The target is a DUF2019 domain-containing protein from Bacillaceae.

Target sequence: MDERVNKFKEIAKKRWEYLNNDDSTKGNKYYDELLSIAKDLHSENKLHELCVLLENENIGVQFESASKLLTLSIDKVVKTLETITEKKGTLPFSAKMTLRQWRAGNLKF

Starting binder sequence: KERIIEALEEALSGEETEVKRKIREEAEKVIERYGDDEDVSDDIFFAYIQARIIRVAARGDEEEADEGFDILDRFADSLPDLPSAPAAGYFPD

Structure prediction before any mutation:
């Protein structure tokens, strides 16, 4: 398993810790890092290695990994996001809008 | 952008609450700054208002957050044809 999978996990945790503490500047910086890691893995045909994170105990890790995995057309990815959307809050709403964007064909990764 | 503003007013309709007042204040900032800005698309404008509602709801206590996210859901659901930039992407400061 690529070491960047663990890095992605740790950054996803940090992102949502900052977002939950009203620090969108750092939350946005971490988003850029997550996207960069996912793009690197994708270019090396390793993006699917993020699938191990879909069942992580941390909901931020689940959401961030699922969001990047959408392009691989894996049924579990959509179901993970759908389950997250059943809750109320910033992260569940983000998952709802991510799914809406992807279903509309507007999400490019 | 007029459709988005109308949808927001509908989502805020009814008895005024402290959460609705705060959301109205924050949304007005987005409307003033970006309402006539041709470089800001409807999708981005929609996302910016959503982010302000999120901020208000997230800063509230449990009851205010519950109301704020209900308002956000009504607002977003009223415009299902406008896929916004993912709110998971960037949040305003």
């Amino acid at each position: 398993m690529d070491e960047r999978v663990n890095k992605f996990k740790e950054i996803a945790k940090k992102r949502w810790e900052y977002l939950n503490n009203d620090d969108s500047t750092k939350g946005n910086k971490y988003y850029d890092e997550l996207l960069s890691i996912a793009k690197d893995l994708h270019s090396e045909n390793k993006l699917h290695e993020l699938c191990v994170l879909l069942e992580n105990e941390n909901i931020g890790v689940q959401f961030e990994s699922a969001s990047k995995l959408l392009t691989l057309s894996i049924d579990k990815v959509v179901k993970t996001l759908e389950t997250i959307t059943e809750k109320k809050g910033t992260l569940p709403f983000s998952a709802k809008m991510t799914l809406r964007q992807w279903r509309a064909g507007n999400l490019k990764f | 952008k007029e459709r988005i503003i109308e949808a927001l007013e509908e989502a805020l309709s009814g008895e005024e609450t402290e959460v609705k007042r705060k959301i109205r204040e924050e949304a007005e900032k987005v409307i003033e700054r970006y309402g006539d800005d041709e470089d800001v698309s409807d999708d981005i404008f929609f996302a910016y208002i959503q982010a302000r509602i999120i901020r208000v709801a997230a800063r509230g206590d449990e009851e205010e957050a519950d109301e704020g996210f209900d308002i956000l859901d009504r607002f977003a659901d009223s415009l299902p044809d406008l896929p916004s930039a993912p709110a998971a992407g960037y949040f305003p400061d």

All structures here, and all judgments of whether a change helps, harms or preserves binding, are computed rather than measured.

## Mutant 1: R55Y+F91Q

The predicted affinity of R55Y+F91Q declines from that of the starting binder, our first baseline. On binder helix 3, Y55 rests against target D22 but cannot reproduce the salt bridge of R55. In the binder's C-terminal loop, Q91 keeps a backbone hydrogen bond to target N28 but exchanges packing on target L19 and T90 for S24. Neighboring binder Y90 also loses hold of target D32. Either replacement could be responsible, and neither is kept.

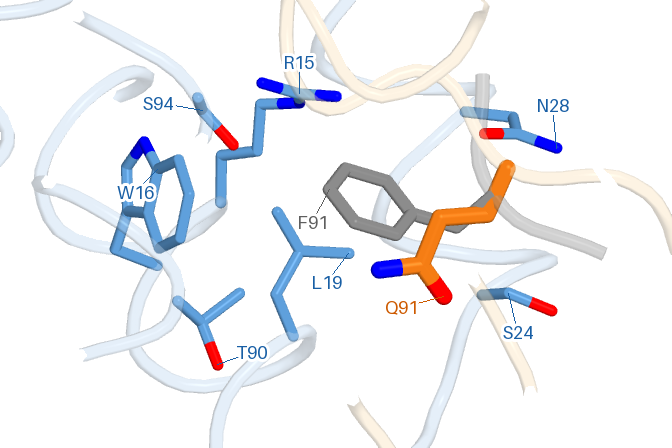
F91Q near target L19, S24, N28 and T90, with the old side chain gray, the new one orange and target residues blue. These views use one predicted model apiece and draw its polar contacts as dashes; only those that persist from model to model count as bonds in the text.

## Mutant 2: R59L

In the computational screen, R59L is predicted to leave binding about the same. Binder R59, on helix 3, forms a salt bridge with target D22, whereas leucine only grazes it. This bridge appears dispensable, perhaps because binder R55 pairs with the same carboxylate. The baseline retains R59.

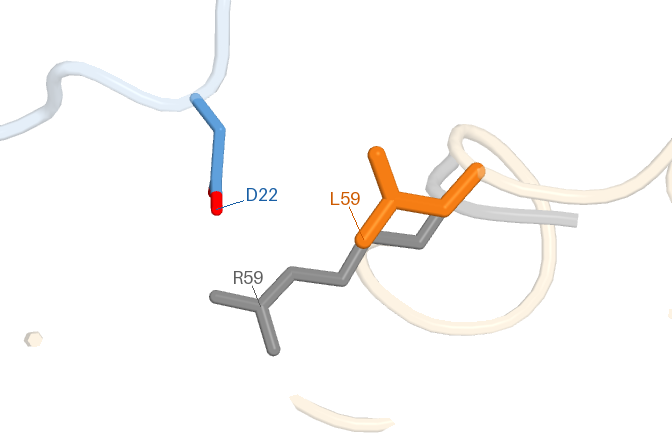
R59L beside target D22.

## Mutant 3: R55Y

On this prediction, R55Y alone would make binding weaker. The salt bridge to target D22 gives way to a marginal contact, and gains elsewhere, including a bridge from binder D77 to target R100, do not compensate. Comparison with R59L suggests that two arginines reaching the same acidic residue need not be equally valuable. R55 stays.

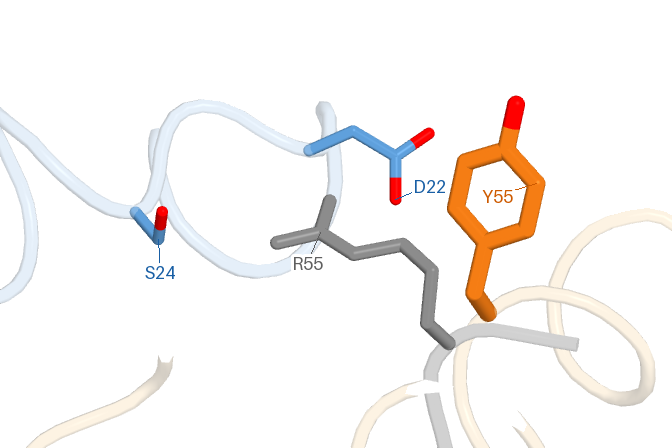
R55Y with target D22 and S24.

## Mutant 4: D77Y+A85Q+F91Y

For D77Y+A85Q+F91Y, computed affinity falls below the baseline. On binder helix 4, Y77 lies against target K96, M97 and R100, at the price of a salt bridge to K96. In the loop, Q85 finds no stable partner, while Y91 preserves the phenylalanine's contacts and adds a hydrogen bond to target S94. Binder P83 stops packing against target Q101. New contacts evidently need not add up to a gain, and all three replacements are discarded.

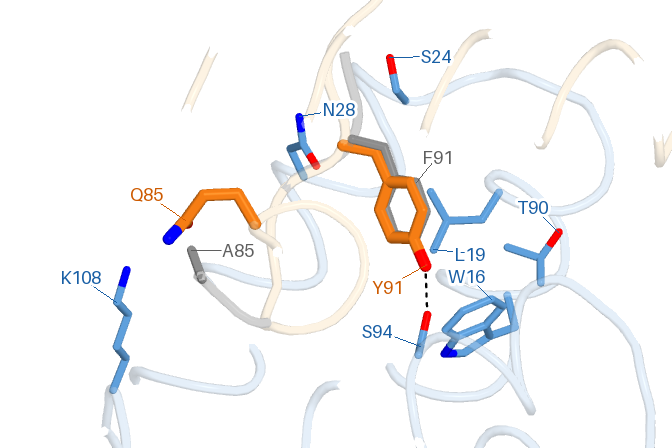
F91Y and A85Q, with target residues including L19, N28, T90 and S94.

## Mutant 5: A58R

A58R is predicted to strengthen binding. The small alanine on binder helix 3 scarcely reaches target T90, but arginine is long enough to form a salt bridge with target D22. Binder D66 also gains packing against target K88. The likely benefit is that an underused position now supplies a complementary charge while giving up almost nothing. This mutant becomes the baseline.

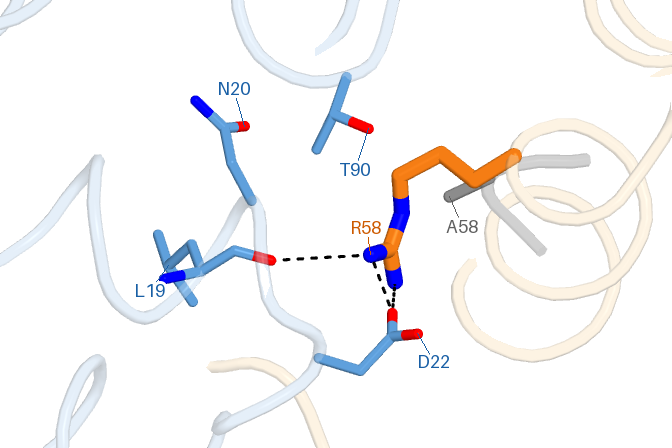
A58R among target L19, N20, D22 and T90.

## Mutant 6: L79P

As modelled, L79P would weaken binding. Binder L79, in the loop after helix 4, makes a backbone hydrogen bond to target R100, and proline has no lasting target contact. Binder S84 also loses its packing on target M97. Proline restricts backbone geometry, so it may redirect this part of the loop. L79 is retained.

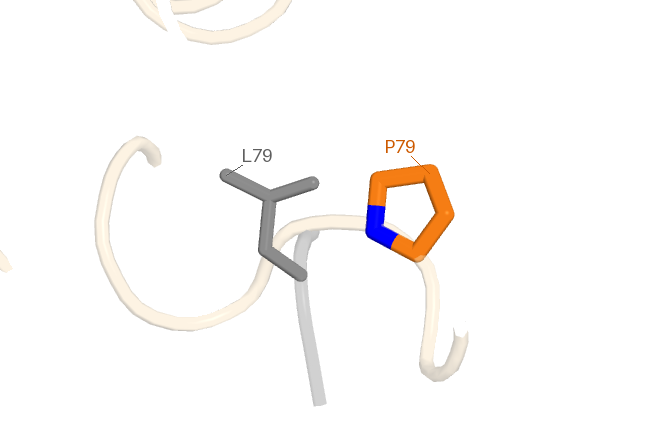
L79P, with no target residue close enough to be drawn.

## Mutant 7: L79I+F91L

Predicted affinity declines with L79I+F91L. I79 loses the backbone hydrogen bond to target R100. In this baseline, binder F91 lies against target W16, L19 and T90, with backbone bonds to S24 and N28; leucine keeps only the S24 bond. Binder Y90 again parts from target D32. Leucine may fill the ring's site poorly, although the two effects cannot be separated. The baseline stands.

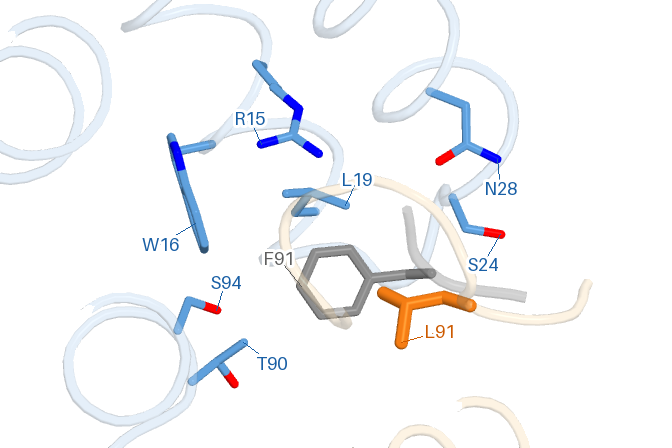
F91L near target W16, L19, S24, N28 and T90.

## Mutant 8: R58P+P80D

The screen predicts that R58P+P80D greatly weakens binding. No reliable bound arrangement emerges, so the new contacts are unknown. Proline removes the charge that paired with target D22 and may distort binder helix 3. The loop residue P80 only brushed target R100, but its replacement could contribute too. Both are dropped.

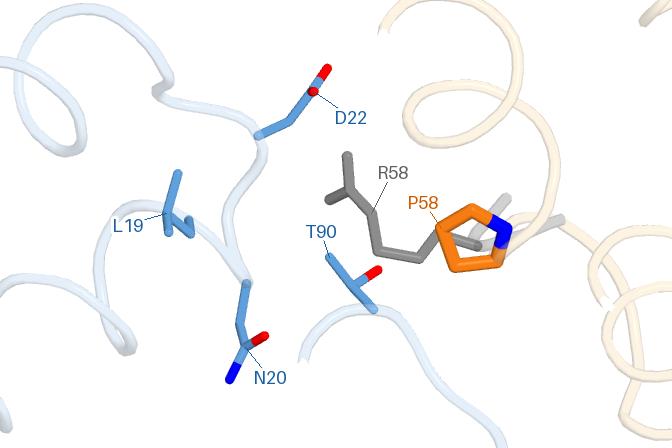
R58P with target L19, N20, D22 and T90.

## Mutant 9: L79V+A88R

On this prediction, L79V+A88R would make binding weaker. V79 preserves the backbone bond to target R100. Farther along the binder loop, A88 lightly touches target S94 and T98, and arginine makes a similarly faint contact with target Y31. These contacts do not explain the decline, and the pair is set aside.

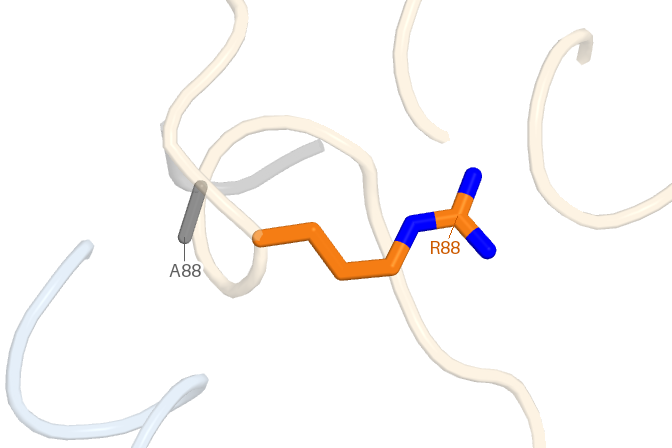
A88R, with the old binder laid onto the new pose and no target residue near enough to draw.

## Mutant 10: Y48R+Y90R

The computed affinity of Y48R+Y90R shows no clear departure from the baseline. Position 48, on binder helix 3, has no steady target partner before or after. In the loop, R90 packs against target N28 and Y31 as tyrosine did, and turns the hydrogen bond with target D32 into a salt bridge. The site seems to accept another side chain that combines packing with a polar end. The baseline is unchanged.

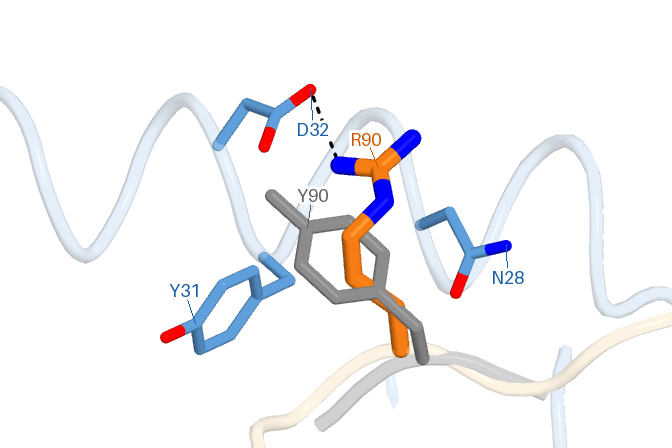
Y90R against target N28, Y31 and D32.

## Mutant 11: R59N+A76D

R59N+A76D is predicted to weaken binding sharply. N59 gives up the bridge to target D22. On binder helix 4, D76 still meets target F93 and M97, and a salt bridge to target R100 replaces a backbone hydrogen bond. Because R59L was tolerated earlier, suspicion falls on A76D: removing water from a carboxylate beside nonpolar groups can cost more than a salt bridge repays. Neither is kept.

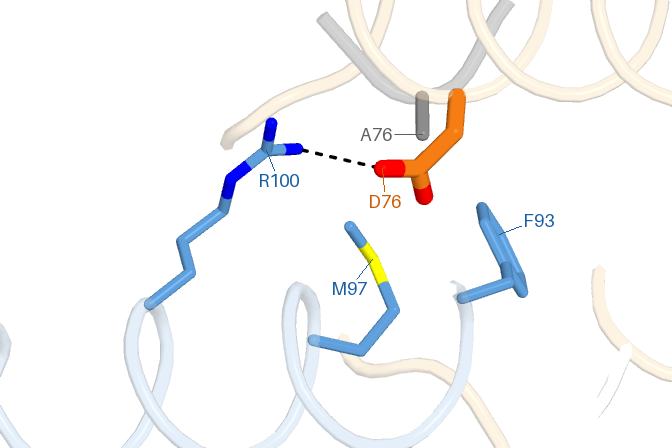
A76D beside target F93, M97 and R100.

## Mutant 12: R58Y+P83I+G89W

As modelled, R58Y+P83I+G89W would make binding far weaker, and the binder cannot be placed with confidence. In the baseline, R58 pairs with target D22, P83 skims target Q101 and N106, and binder G89 bonds through its backbone to target R15. Lost charge and the bulk of tryptophan at a glycine site are both plausible causes. The set is rejected.

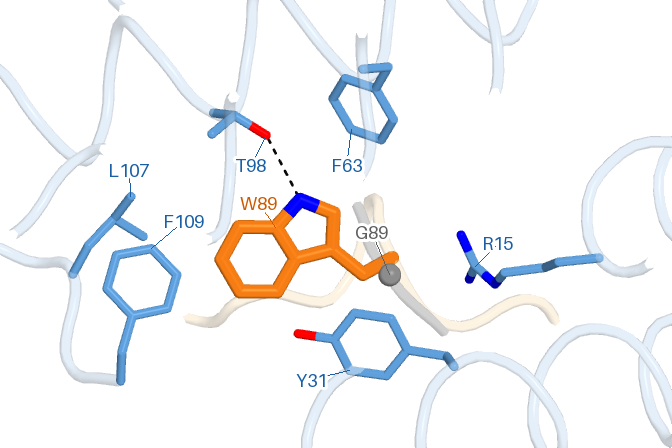
Binder G89W among target R15, Y31, F63, T98, L107 and F109.

## Mutant 13: F69L

With F69L, predicted affinity drops below the baseline. This helix 4 position still contacts target K88, G89 and T90, but binder R58 loses its bridge to target D22, and binder D66 and S84 lose packing contacts. The ring may help seat the binder in a way leucine cannot, despite some new packing elsewhere. F69 stays.

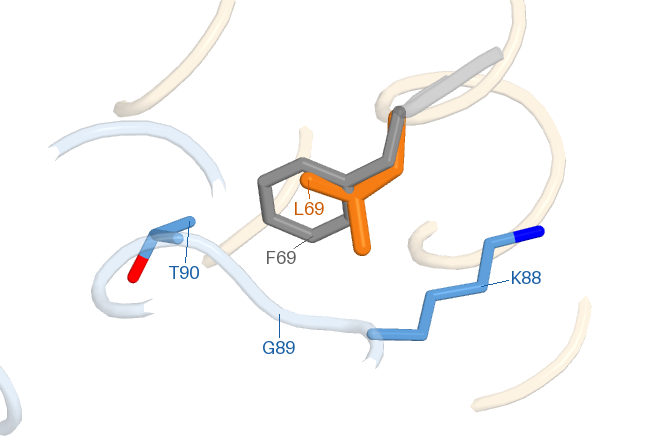
F69L against target K88, G89 and T90.

## Mutant 14: R58E+Y90K

In the screen, R58E+Y90K is predicted to weaken binding. E58 gains a hydrogen bond to target T90 but puts a negative charge near target D22. Binder K90 packs against target N28 and Y31 and bridges to D32, just as the tolerated R90 did. The charge reversal at 58 is therefore the likelier cause. Neither replacement is carried forward.

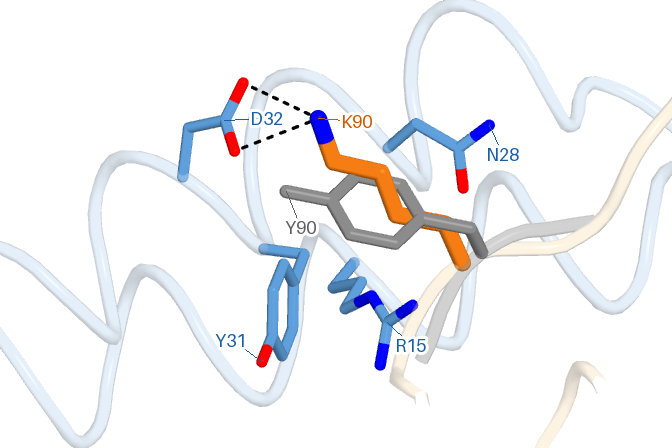
Y90K with target R15, N28, Y31 and D32.

## Mutant 15: F75L+P86F+Y90H

On this prediction, F75L+P86F+Y90H would make binding stronger. Position 75, on helix 4, has no stable target contact in either form. P86 had none either, but F86 packs against target F93 and makes a backbone hydrogen bond to target S94. H90 retains packing on target N28 and Y31 and the hydrogen bond to D32.

Binder A88 gains a backbone bond to target T98, while R59 loses target D22 and F91 loses target T90. Better anchoring of the loop is a reasonable explanation, though no replacement is tested alone. All three enter the baseline.

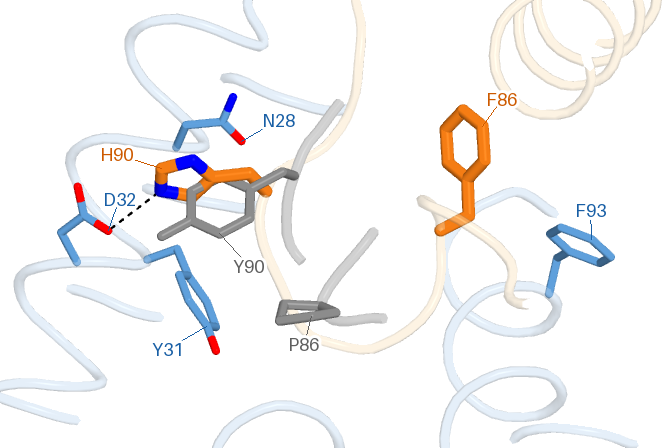
Y90H and P86F with target N28, Y31, D32 and F93.

## Mutant 16: D70S+L72M+A76G

Computed affinity declines steeply for D70S+L72M+A76G, and no trustworthy complex is obtained. All three positions lie on binder helix 4, where D70 paired with target K88, L72 met target F93, and A76 sat against F93 and M97. Serine removes a charge, methionine changes the packing shape, and glycine may loosen the helix. Their shares are unknown, and the baseline stands.

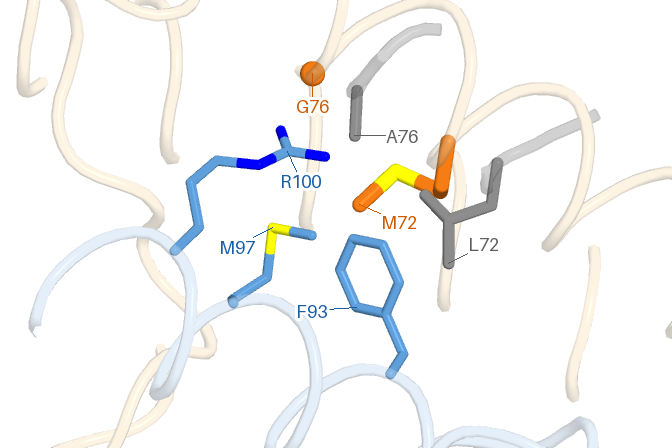
A76G and L72M near target F93, M97 and R100.

## Mutant 17: F91N

F91N is predicted to weaken binding greatly. Asparagine keeps the backbone bond to target N28 and contact with target L19, but loses target W16; binder D66 also stops packing on target K88. This single replacement is the clearest evidence that the site favors a large nonpolar ring, for which a backbone bond is no substitute. F91 is retained.

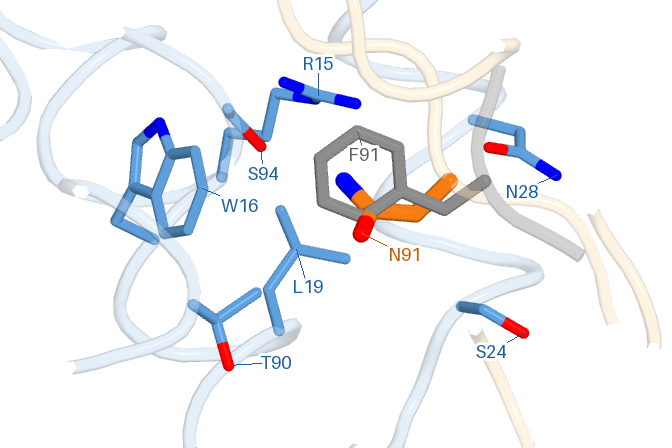
F91N with target residues including W16, L19 and N28.

## Mutant 18: K22L+A65R

As modelled, K22L+A65R would make binding stronger. Neither binder position, 22 on helix 2 or 65 on helix 4, steadily contacts the target before or after. Elsewhere, binder D73 gains a salt bridge to target K88, and R58 loses a hydrogen bond to the backbone of target L19. The effect is presumably indirect, as the contacts do not establish a cause. Both replacements join the baseline.

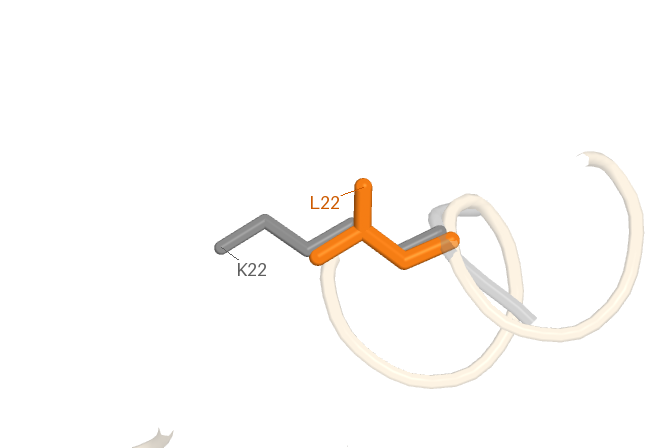
Binder K22L, with no target residue within drawing distance.

## Mutant 19: F69Y+P80I

The predicted affinity of F69Y+P80I lies far below the baseline. Y69 keeps its packing on target G89 and T90 and adds a hydrogen bond to T90. I80 packs against target R100, which also gains a bridge from binder D77. However, binder D73 loses its bridge to target K88, and binder L82 its backbone bond to R100. The local gains may come at the expense of the wider fit. Neither replacement is adopted.

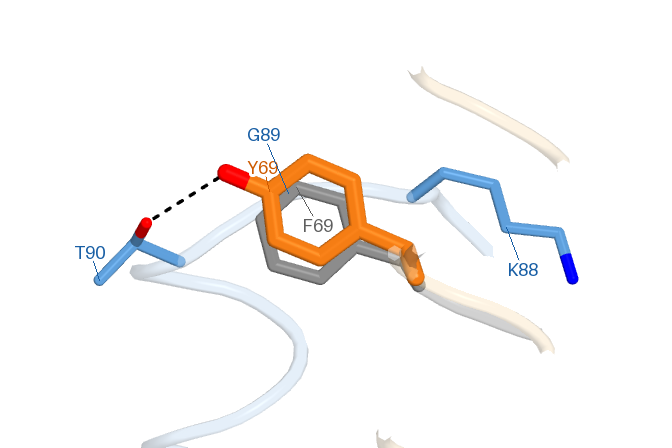
F69Y beside target K88, G89 and T90.

## The resulting binder

The best design is mutant 18, which carries K22L+A58R+A65R+F75L+P86F+Y90H. It is predicted to bind far better than the starting binder, and its interface is modelled with confidence.

Final sequence: KERIIEALEEALSGEETEVKRLIREEAEKVIERYGDDEDVSDDIFFAYIQARIIRVARRGDEEERDEGFDILDRLADSLPDLPSAFAAGHFPD

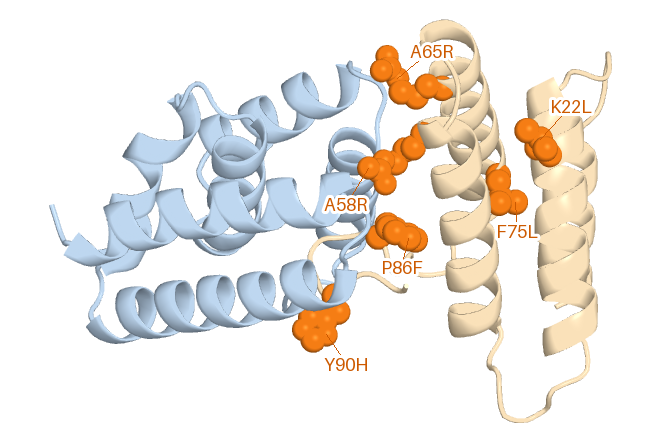
The whole final complex, with the target pale blue, the binder pale orange and side chains that differ from the start as orange spheres.

The predictions favor a binder that matches charge in two regions. On helix 3, arginine at 58 faces target D22; R55 is also worth preserving, although it makes no steady contact in the final model, while R59 matters less. On helix 4, acidic D70, D73 and D77 meet target K88 and K96. Alongside them, the favored side chains are nonpolar: phenylalanine at 69 against target G89 and T90, leucine at 72 against target F93, and alanine at 76 against F93 and M97.

In the binder loop, the predictions favor phenylalanine at 91 against target W16 and L19, and the best design adds another at 86 against target F93. Position 90 is more permissive, accepting side chains that pack on target N28 and Y31 while offering D32 a hydrogen bond or positive charge. Backbone bonds to target R15, N28, S94, T98, R100 and Q101 suggest that loop shape matters, which argues for keeping binder L79 and G89.

The predictions disfavor a small polar residue at 91, leucine at 69, tyrosine at 55 and proline at 79. With less certainty, because the evidence comes from combined replacements, they also argue against negative charge at 58 or 76, tyrosine at 69, and proline or glycine within the contacting helices.